# Nanobody swaps against a Pedobacter DUF7674 domain-containing protein

Target, the DUF7674 domain-containing protein from Pedobacter: MSDEDFFEDLIKSFPILKTDIEEEDRYMIYMRMEVFAGYTNKLIEENKIPEITKCFDFLESKIDLMSDTLKNALNVSYCEALLLGKNANIMAPIVRIMPTKLSIIYAEYEQYYEDICKRHLDSGQ

Starting nanobody, numbered sequentially along its chain: EVQLQASGGGLVQAGGSLRLSCAASRSILPLFHNGWYRQAPGKQRELVASINSLGGTEYPDSVKGRFAISRDNAENTVYLQMNSLKPEDTAVYYCNTRRGSVESFWGQGTQVTVSS

Predicted starting complex, target first:
Amino acid sequence: MSDEDFFEDLIKSFPILKTDIEEEDRYMIYMRMEVFAGYTNKLIEENKIPEITKCFDFLESKIDLMSDTLKNALNVSYCEALLLGKNANIMAPIVRIMPTKLSIIYAEYEQYYEDICKRHLDSGQ
Amino acid sequence: EVQLQASGGGLVQAGGSLRLSCAASRSILPLFHNGWYRQAPGKQRELVASINSLGGTEYPDSVKGRFAISRDNAENTVYLQMNSLKPEDTAVYYCNTRRGSVESFWGQGTQVTVSS
């Protein structure tokens, strides 16, 4: 699946995102993924569980089809935006509604992020 | 906090090259994403290059193949190599570093002027 096909499918599933996604240059994969992450964060803030589930299910269905660039964007653009965003303090119950592959990716990125943060604080003496 | 100092701008003829530098006041951590933005008079600020914490780079179509972002963690510096410059690249260039969606730091701009 091409990166363009992924975002075309995203817009089909979430037509409300069409303008914001298309405002980003088609080569700006990480920026486009951040648009989706922002949408998901808004839904979490509003506690819209069925809509959050739809976002996670969409990603789950695509994980095995993603390019390396899209997989990187899933980590640094999507998972990080949830981990460090406005809703960081309430993410534990939100992670519990993630499908299997996505939940593993999120947990691994969270651990990676914490490990890097810890090493950097230790090395900053 | 991170303080950023951008430099390397100047006047250059079309077809020429410049290298911009963005020095950080402390280590550019693997946790941070870096970007170069530009703003021409009367236009909105636009992202022209980014390098994320995993080393992924991206560029809009307007500069792809001509601009290259890189970072040197030993020197705490982010670079923008600009080749095949065009008059339309004339702008104030800003560097940015950010962590997550809300923690963001900006350098002062450096002027790039490309003459025909």
């Amino acid at each position: 699946m091409s990166d363009e096909d992924f975002f075309e499918d995203l817009i089909k599933s979430f037509p409300i995102l069409k303008t914001d996604i298309e405002e980003e240059d088609r080569y700006m994969i990480y920026m486009r993924m951040e648009v989706f992450a922002g949408y998901t964060n808004k839904l979490i803030e509003e506690n819209k569980i069925p809509e959050i589930t739809k976002c996670f299910d969409f990603l789950e269905s695509k994980i095995d089809l993603m390019s390396d660039t899209l997989k990187n964007a899933l980590n640094v653009s999507y998972c990080e935006a949830l981990l460090l965003g406005k809703n960081a303090n309430i993410m534990a119950p939100i992670v519990r509604i993630m499908p299997t592959k996505l939940s593993i990716i999120y947990a691994e990125y969270e651990q990676y992020y914490e490990d890097i943060c810890k090493r950097h604080l230790d090395s900053g003496q | 906090e991170v303080q950023l100092q951008a430099s390397g701008g100047g006047l250059v003829q079309a077809g020429g090259s410049l290298r911009l530098s963005c020095a950080a006041s402390r280590s550019i951590l693997p946790l941070f994403h870096n970007g170069w933005y530009r703003q021409a008079p009367g236009k909105q600020r636009e992202l022209v290059a980014s390098i994320n914490s995993l080393g992924g780079t991206e560029y809009p179509d307007s500069v792809k193949g001509r601009f290259a972002i890189s970072r040197d963690n030993a020197e705490n510096t982010v670079y923008l190599q600009m080749n095949s410059l065009k008059p339309e690249d004339t702008a104030v260039y800003y560097c940015n570093t950010r962590r997550g969606s809300v923690e963001s730091f900006w350098g002062q701009g450096t002027q790039v002027t490309v003459s025909s």

All structures and binding effects below were computed, and none was measured.

## The loops facing target Val76, Glu80 and Tyr113

Trial 1 was N52V in CDR2, where the binder's Asn52 lay against target Tyr30 and Val76. The variant was predicted to bind more avidly than the starting design and became the parent for subsequent swaps. Val52 kept both neighbours, and a small hydrophobic side chain probably suited them better than a polar amide.

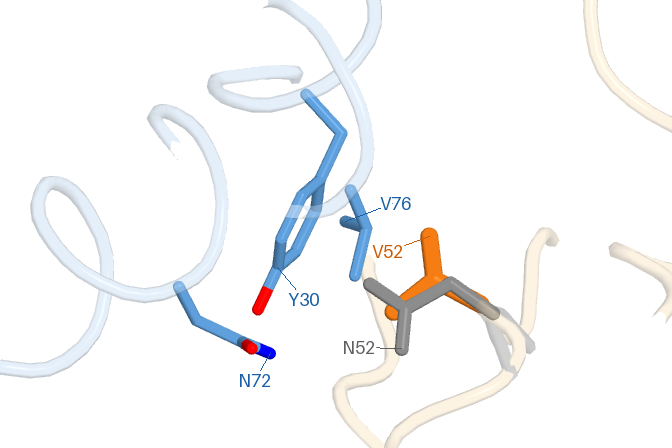
N52V beside target Tyr30, Asn72 and Val76, with the old side chain gray, the new one orange and target residues blue. The close-ups each come from a single predicted structure, whose polar contacts are dashed; a bond that most other predictions lack is treated as absent in the text.

Trial 2 made R99W in CDR3. The arginine had touched target Leu84 and Tyr113 and hydrogen-bonded to the latter. In the prediction, this binder badly underperformed the parent. Tryptophan kept the Tyr113 interactions but lost Leu84, so a rigid ring may have fitted less well than arginine's flexible chain.

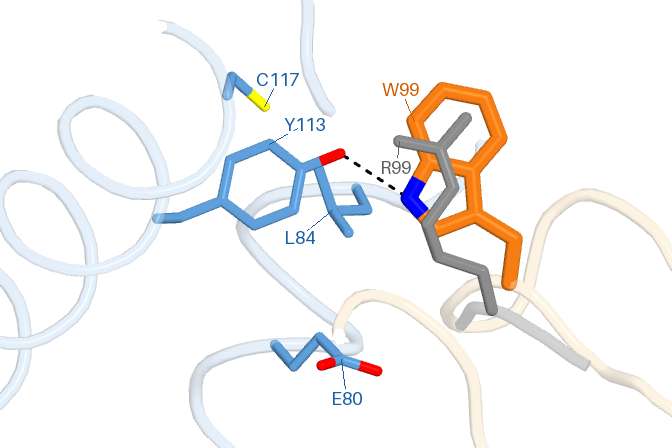
R99W near target Glu80, Leu84, Tyr113 and Cys117.

Trial 3, G100T, replaced a CDR3 glycine that grazed target Glu80 and Leu84. Predicted binding remained comparable, and the parent was retained. Threonine touched target Glu34, Glu80 and Ala81 and hydrogen-bonded to Glu80 and the Val76 backbone. However, binder Arg99 lost its packing against target Tyr113, which perhaps cancelled those gains.

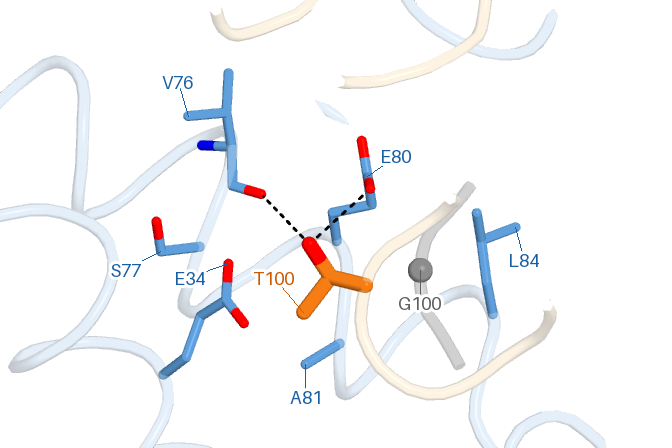
G100T among target Glu34, Val76, Ser77, Glu80, Ala81 and Leu84.

Trial 4 was H33N, at a CDR1 histidine that hydrogen-bonded to target Glu80. Put simply, the swap was expected to make the binder stick far less tightly. No reliable bound structure emerged. Asparagine can also donate hydrogen bonds, but it may have lacked the reach or geometry to engage that carboxylate.

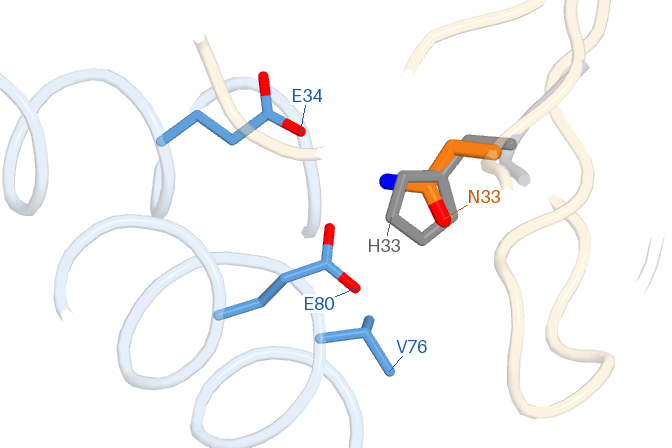
H33N near target Glu34, Val76 and Glu80.

## CDR1 and CDR2, from target His120 to Met28

Trial 5 combined P30V/V52W. Binder Pro30 had rested on target His120, and binder Val52 on target Tyr30 and Val76. The variant was predicted to bind less avidly than the parent. Val30 still touched His120, while Trp52 added target Met31, Glu34 and Ser77. The bulky ring or the loss of proline's rigidity could have been responsible, but a wider footprint was no guarantee of improvement.

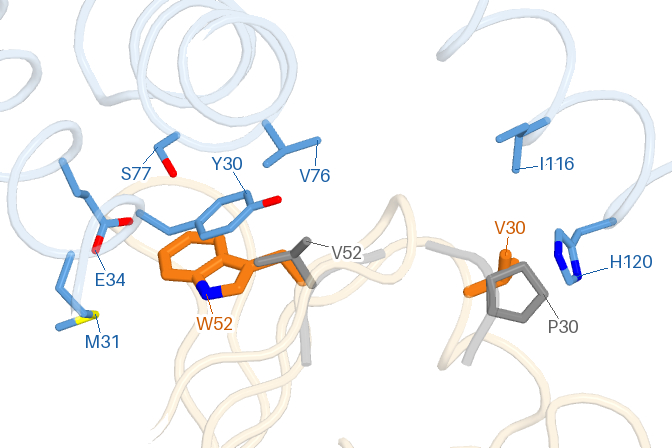
P30V/V52W with target Tyr30, Met31, Glu34, Val76, Ser77, Ile116 and His120.

Trial 6 made S50T/E58D in CDR2. Binder Ser50 had no consistent partner, while binder Glu58 touched target Met28 and Tyr30 and hydrogen-bonded to the backbone of Ile29, Tyr30 and Met31. This binder was computed to outbind the parent, so both swaps were carried forward. Thr50 brushed Met28, and Asp58 kept everything except the Met31 bond. The shorter acid may have fitted more comfortably, though the two effects could not be separated.

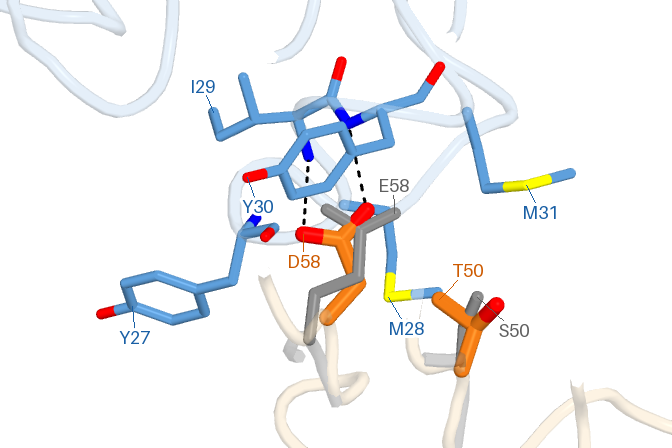
S50T/E58D beside target Tyr27, Met28, Ile29, Tyr30 and Met31.

Trial 7 was L31F/L54V. Binder Leu31 had nestled against target Tyr113, Ile116 and Cys117, and binder Leu54 against target Asn72, Val76 and Tyr112. Modelled binding deteriorated. Phe31 added His120, whereas Val54 lost Asn72. Crowding by the ring or that lost contact might explain the result.

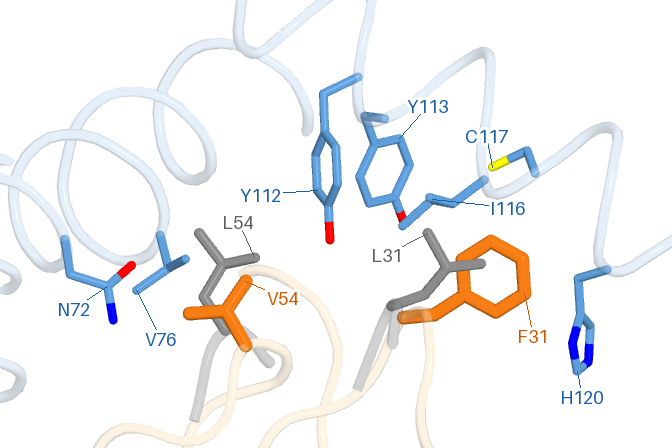
L31F/L54V with target Asn72, Val76, Tyr112, Tyr113, Ile116, Cys117 and His120.

Trial 8, R26Y/L29S, changed two CDR1 residues with no lasting target contact in the parent. The pair was predicted to loosen the binder's hold. Tyr26 found no partner, Ser29 touched target His120, and binder Arg99 stopped packing against target Tyr113. The cost may have been indirect, through a change in loop shape.

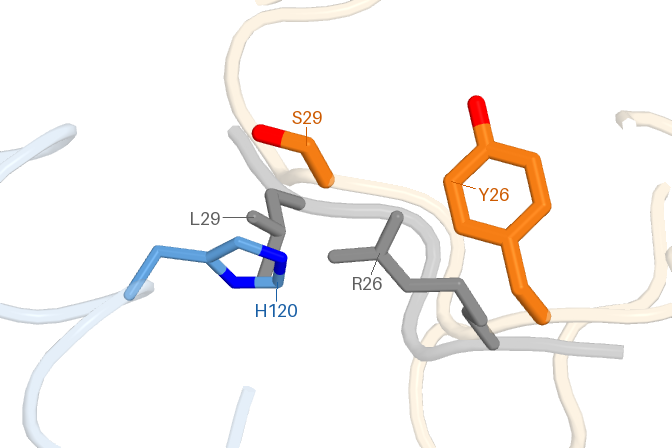
R26Y/L29S with target His120.

## The CDR2 strand and its surroundings

Trial 9 paired D58L/G100H. Binder Asp58 had touched target Met28 and Tyr30 and bonded to the Ile29 and Tyr30 backbone, while the backbone of binder Gly100 bonded to target Glu80. The variant was predicted to bind far less avidly than the parent. It could not be placed on the target with confidence. Either larger side chain may have been hard to accommodate.

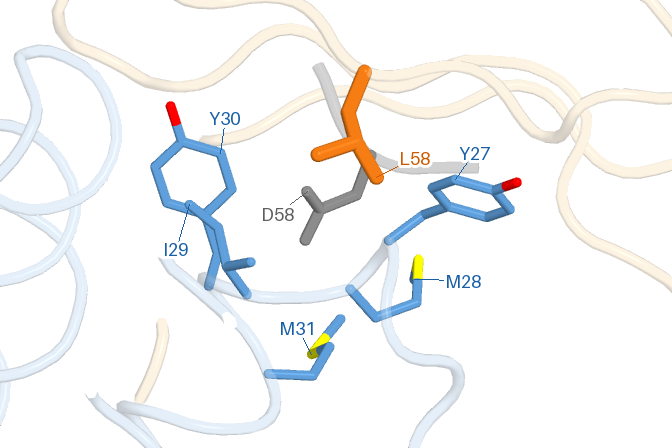
D58L beside target Tyr27, Met28, Ile29, Tyr30 and Met31.

Trial 10 was S53F/Y59D. Both binder residues had made only glancing contacts, Ser53 with target Val76, Glu80 and Tyr109, and Tyr59 with target Asp25, Tyr27 and Met28. This binder fell far short of the parent in predicted binding. Phe53 pressed against target Val76, Tyr109, Tyr112, Tyr113 and Ile116, but binder Leu31 lost Tyr113, and binder Asp61 sat close to the like charge of target Asp25. Displacement and repulsion plausibly outweighed the new packing.

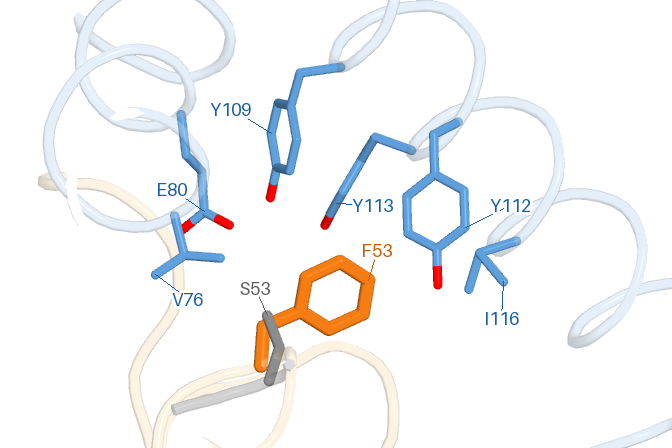
S53F among target Val76, Glu80, Tyr109, Tyr112, Tyr113 and Ile116.

Trial 11 made D58A alone, removing the binder carboxylate that bonded to the backbone of target Ile29 and Tyr30. Predicted binding improved, and this variant became the parent. Alanine gave up those bonds but still touched target Met28 and Tyr30, and binder Asp61 gained a salt bridge with target Arg26. The hydrogen bonds may never have repaid the cost of stripping water from a charged group.

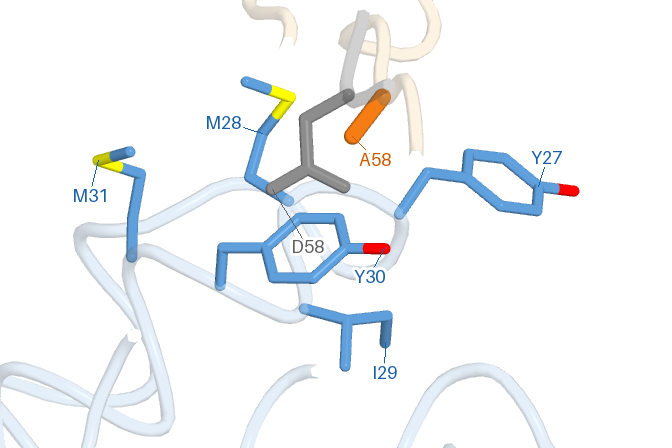
D58A beside target Tyr27, Met28, Ile29, Tyr30 and Met31.

## Around the CDR2 turn and target Asn72

Trial 12 was L54F/G56L. Binder Leu54 had lain against target Asn72, Val76 and Tyr112, and binder Gly56 had skimmed target Tyr30 and Asn72. Put simply, the pair was expected to make the binder stick much less tightly. The modelling found no convincing complex, possibly because the turn could not take the extra bulk or the loss of glycine.

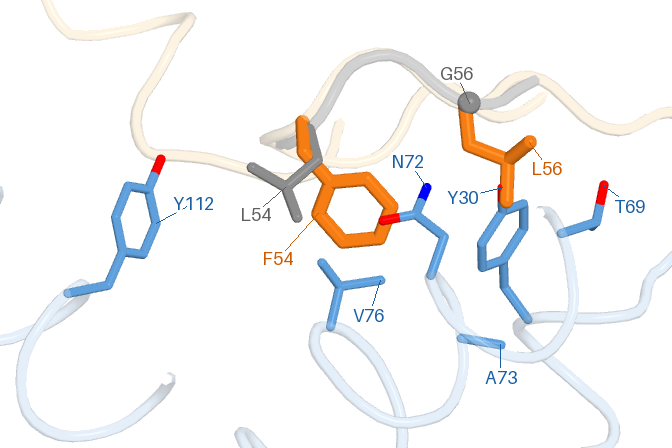
L54F/G56L laid onto the parent's pose, near target Tyr30, Thr69, Asn72, Ala73, Val76 and Tyr112.

Trial 13 combined V52I/R99S. Binder Val52 had touched target Tyr30 and Val76, while binder Arg99 packed against and hydrogen-bonded to target Tyr113. The variant was predicted to bind much less avidly than the parent. Its bound position was uncertain. Serine was probably too short to replace arginine, although isoleucine may also have crowded its site.

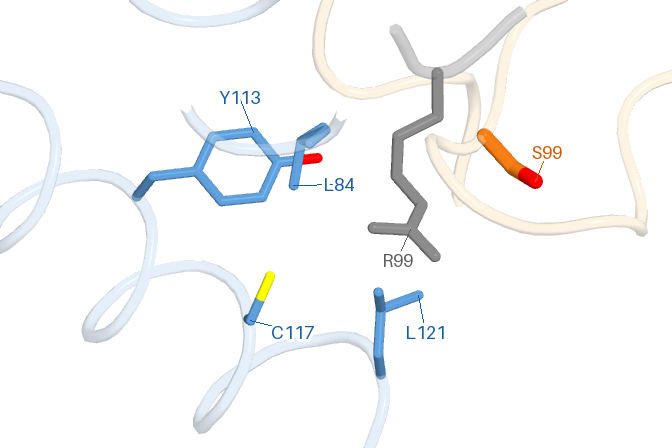
R99S laid onto the parent's pose, near target Leu84, Tyr113, Cys117 and Leu121.

Trial 14 made L54N/V102N. Binder Leu54 had contacted target Asn72, Val76 and Tyr112, and binder Val102 in CDR3 had just reached target Leu84. This binder was predicted to outbind the parent and replaced it. Asn54 traded leucine's packing for a hydrogen bond to Asn72, and Asn102 had no regular partner. Binder Thr50 settled onto target Met28, while binder Gly100 lost its bond to target Glu80. The amide pairing was a plausible benefit, but neither swap was tested alone.

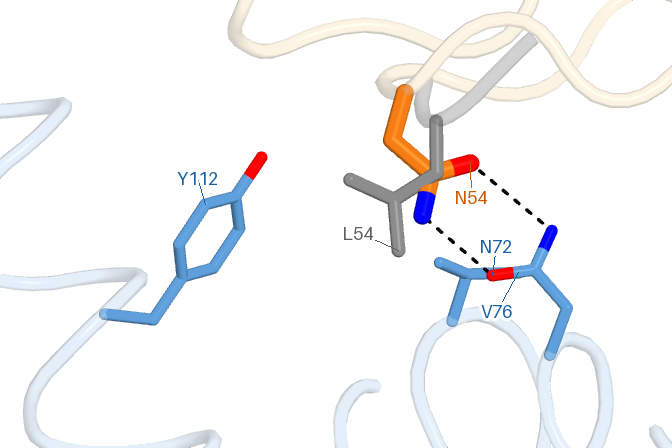
L54N near target Asn72, Val76 and Tyr112.

Trial 15 was V52W/G56I, replacing the binder valine against target Tyr30 and Val76 and the glycine that skimmed target Tyr30 and Asn72. Computed binding deteriorated sharply. The new residues kept the same neighbours, and CDR3 gained bonds to target Glu80 and Ala81. Yet binder Leu31, Thr50 and Lys64 lost target Tyr113, Met28 and Tyr27, respectively, suggesting that the added bulk shifted the whole binder.

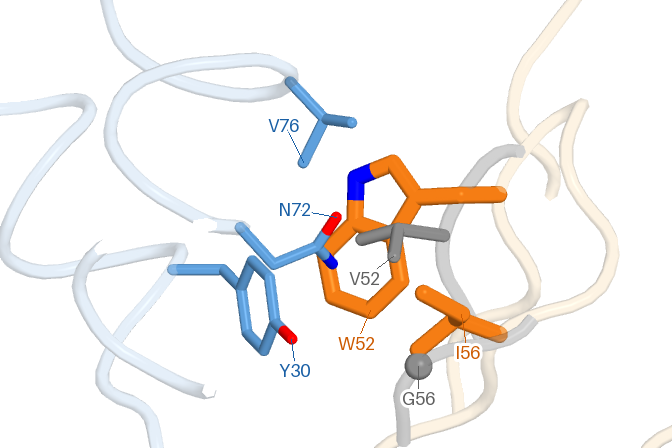
V52W/G56I beside target Tyr30, Asn72 and Val76.

Trial 16 made G56T alone, at the same binder glycine near target Tyr30 and Asn72. The swap was predicted to weaken binding greatly. Threonine hydrogen-bonded to Asn72, and further contacts appeared elsewhere, so the contacts did not explain the drop. Since the leucine and isoleucine variants had also fared badly, the turn may have needed a backbone conformation that glycine adopts most easily.

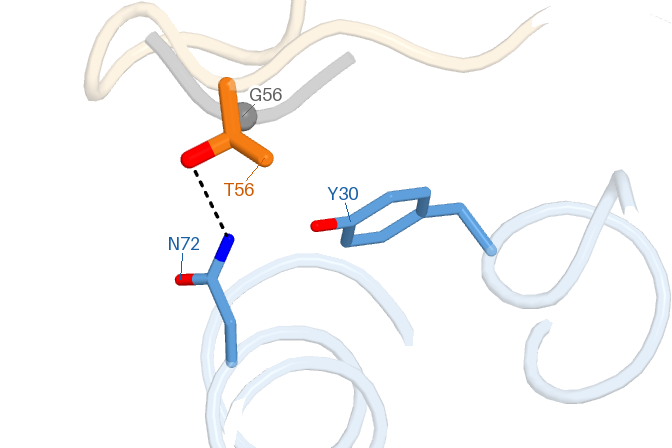
G56T beside target Tyr30 and Asn72.

## The whole interface

The best design came from trial 14 and carried S50T/N52V/L54N/D58A/V102N, with position 58 having passed from the original glutamate through aspartate to alanine. It was predicted to bind far better than the starting nanobody, with a confidently modelled interface.

Final sequence: EVQLQASGGGLVQAGGSLRLSCAASRSILPLFHNGWYRQAPGKQRELVATIVSNGGTAYPDSVKGRFAISRDNAENTVYLQMNSLKPEDTAVYYCNTRRGSNESFWGQGTQVTVSS

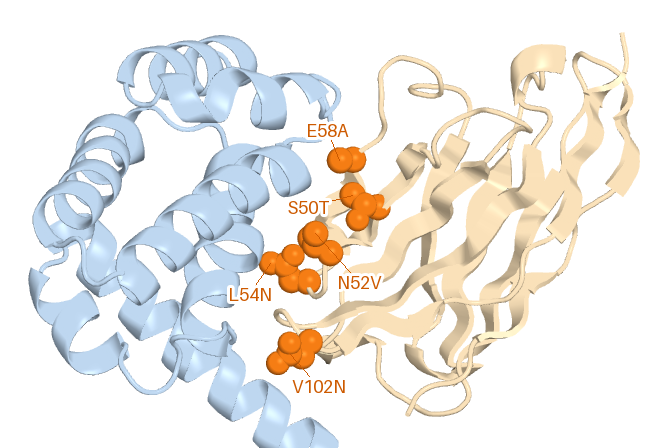
The final complex, with the target pale blue, the binder pale orange and side chains that differ from the start as orange spheres.

The predictions favored compact CDR2 side chains: binder Val52 against target Tyr30 and Val76, binder Ala58 against target Met28 and Tyr30, and glycine at binder position 56. Binder Thr50 on target Met28 and binder Asn54 bonded to target Asn72 also belonged to the best design, although each arrived with another swap.

They also favored keeping binder His33 for target Glu80 and the long binder Arg99 for target Leu84 and Tyr113. Binder Leu31 supplied hydrophobic packing against target Tyr113, Ile116, Cys117 and His120. Binder Arg98 and Asp61 formed salt bridges with target Glu34 and Arg26, respectively, and framework Leu47, Pro60 and Lys64 covered the target's Asp25 to Met31 stretch, though none of these was varied.

The changes to avoid, according to the predictions, were replacing binder His33, Gly56 or Arg99, keeping an acid at position 58, and probably adding large aromatics at positions 52 to 54. A close, unstrained fit seemed to matter more to this target than extra contacts.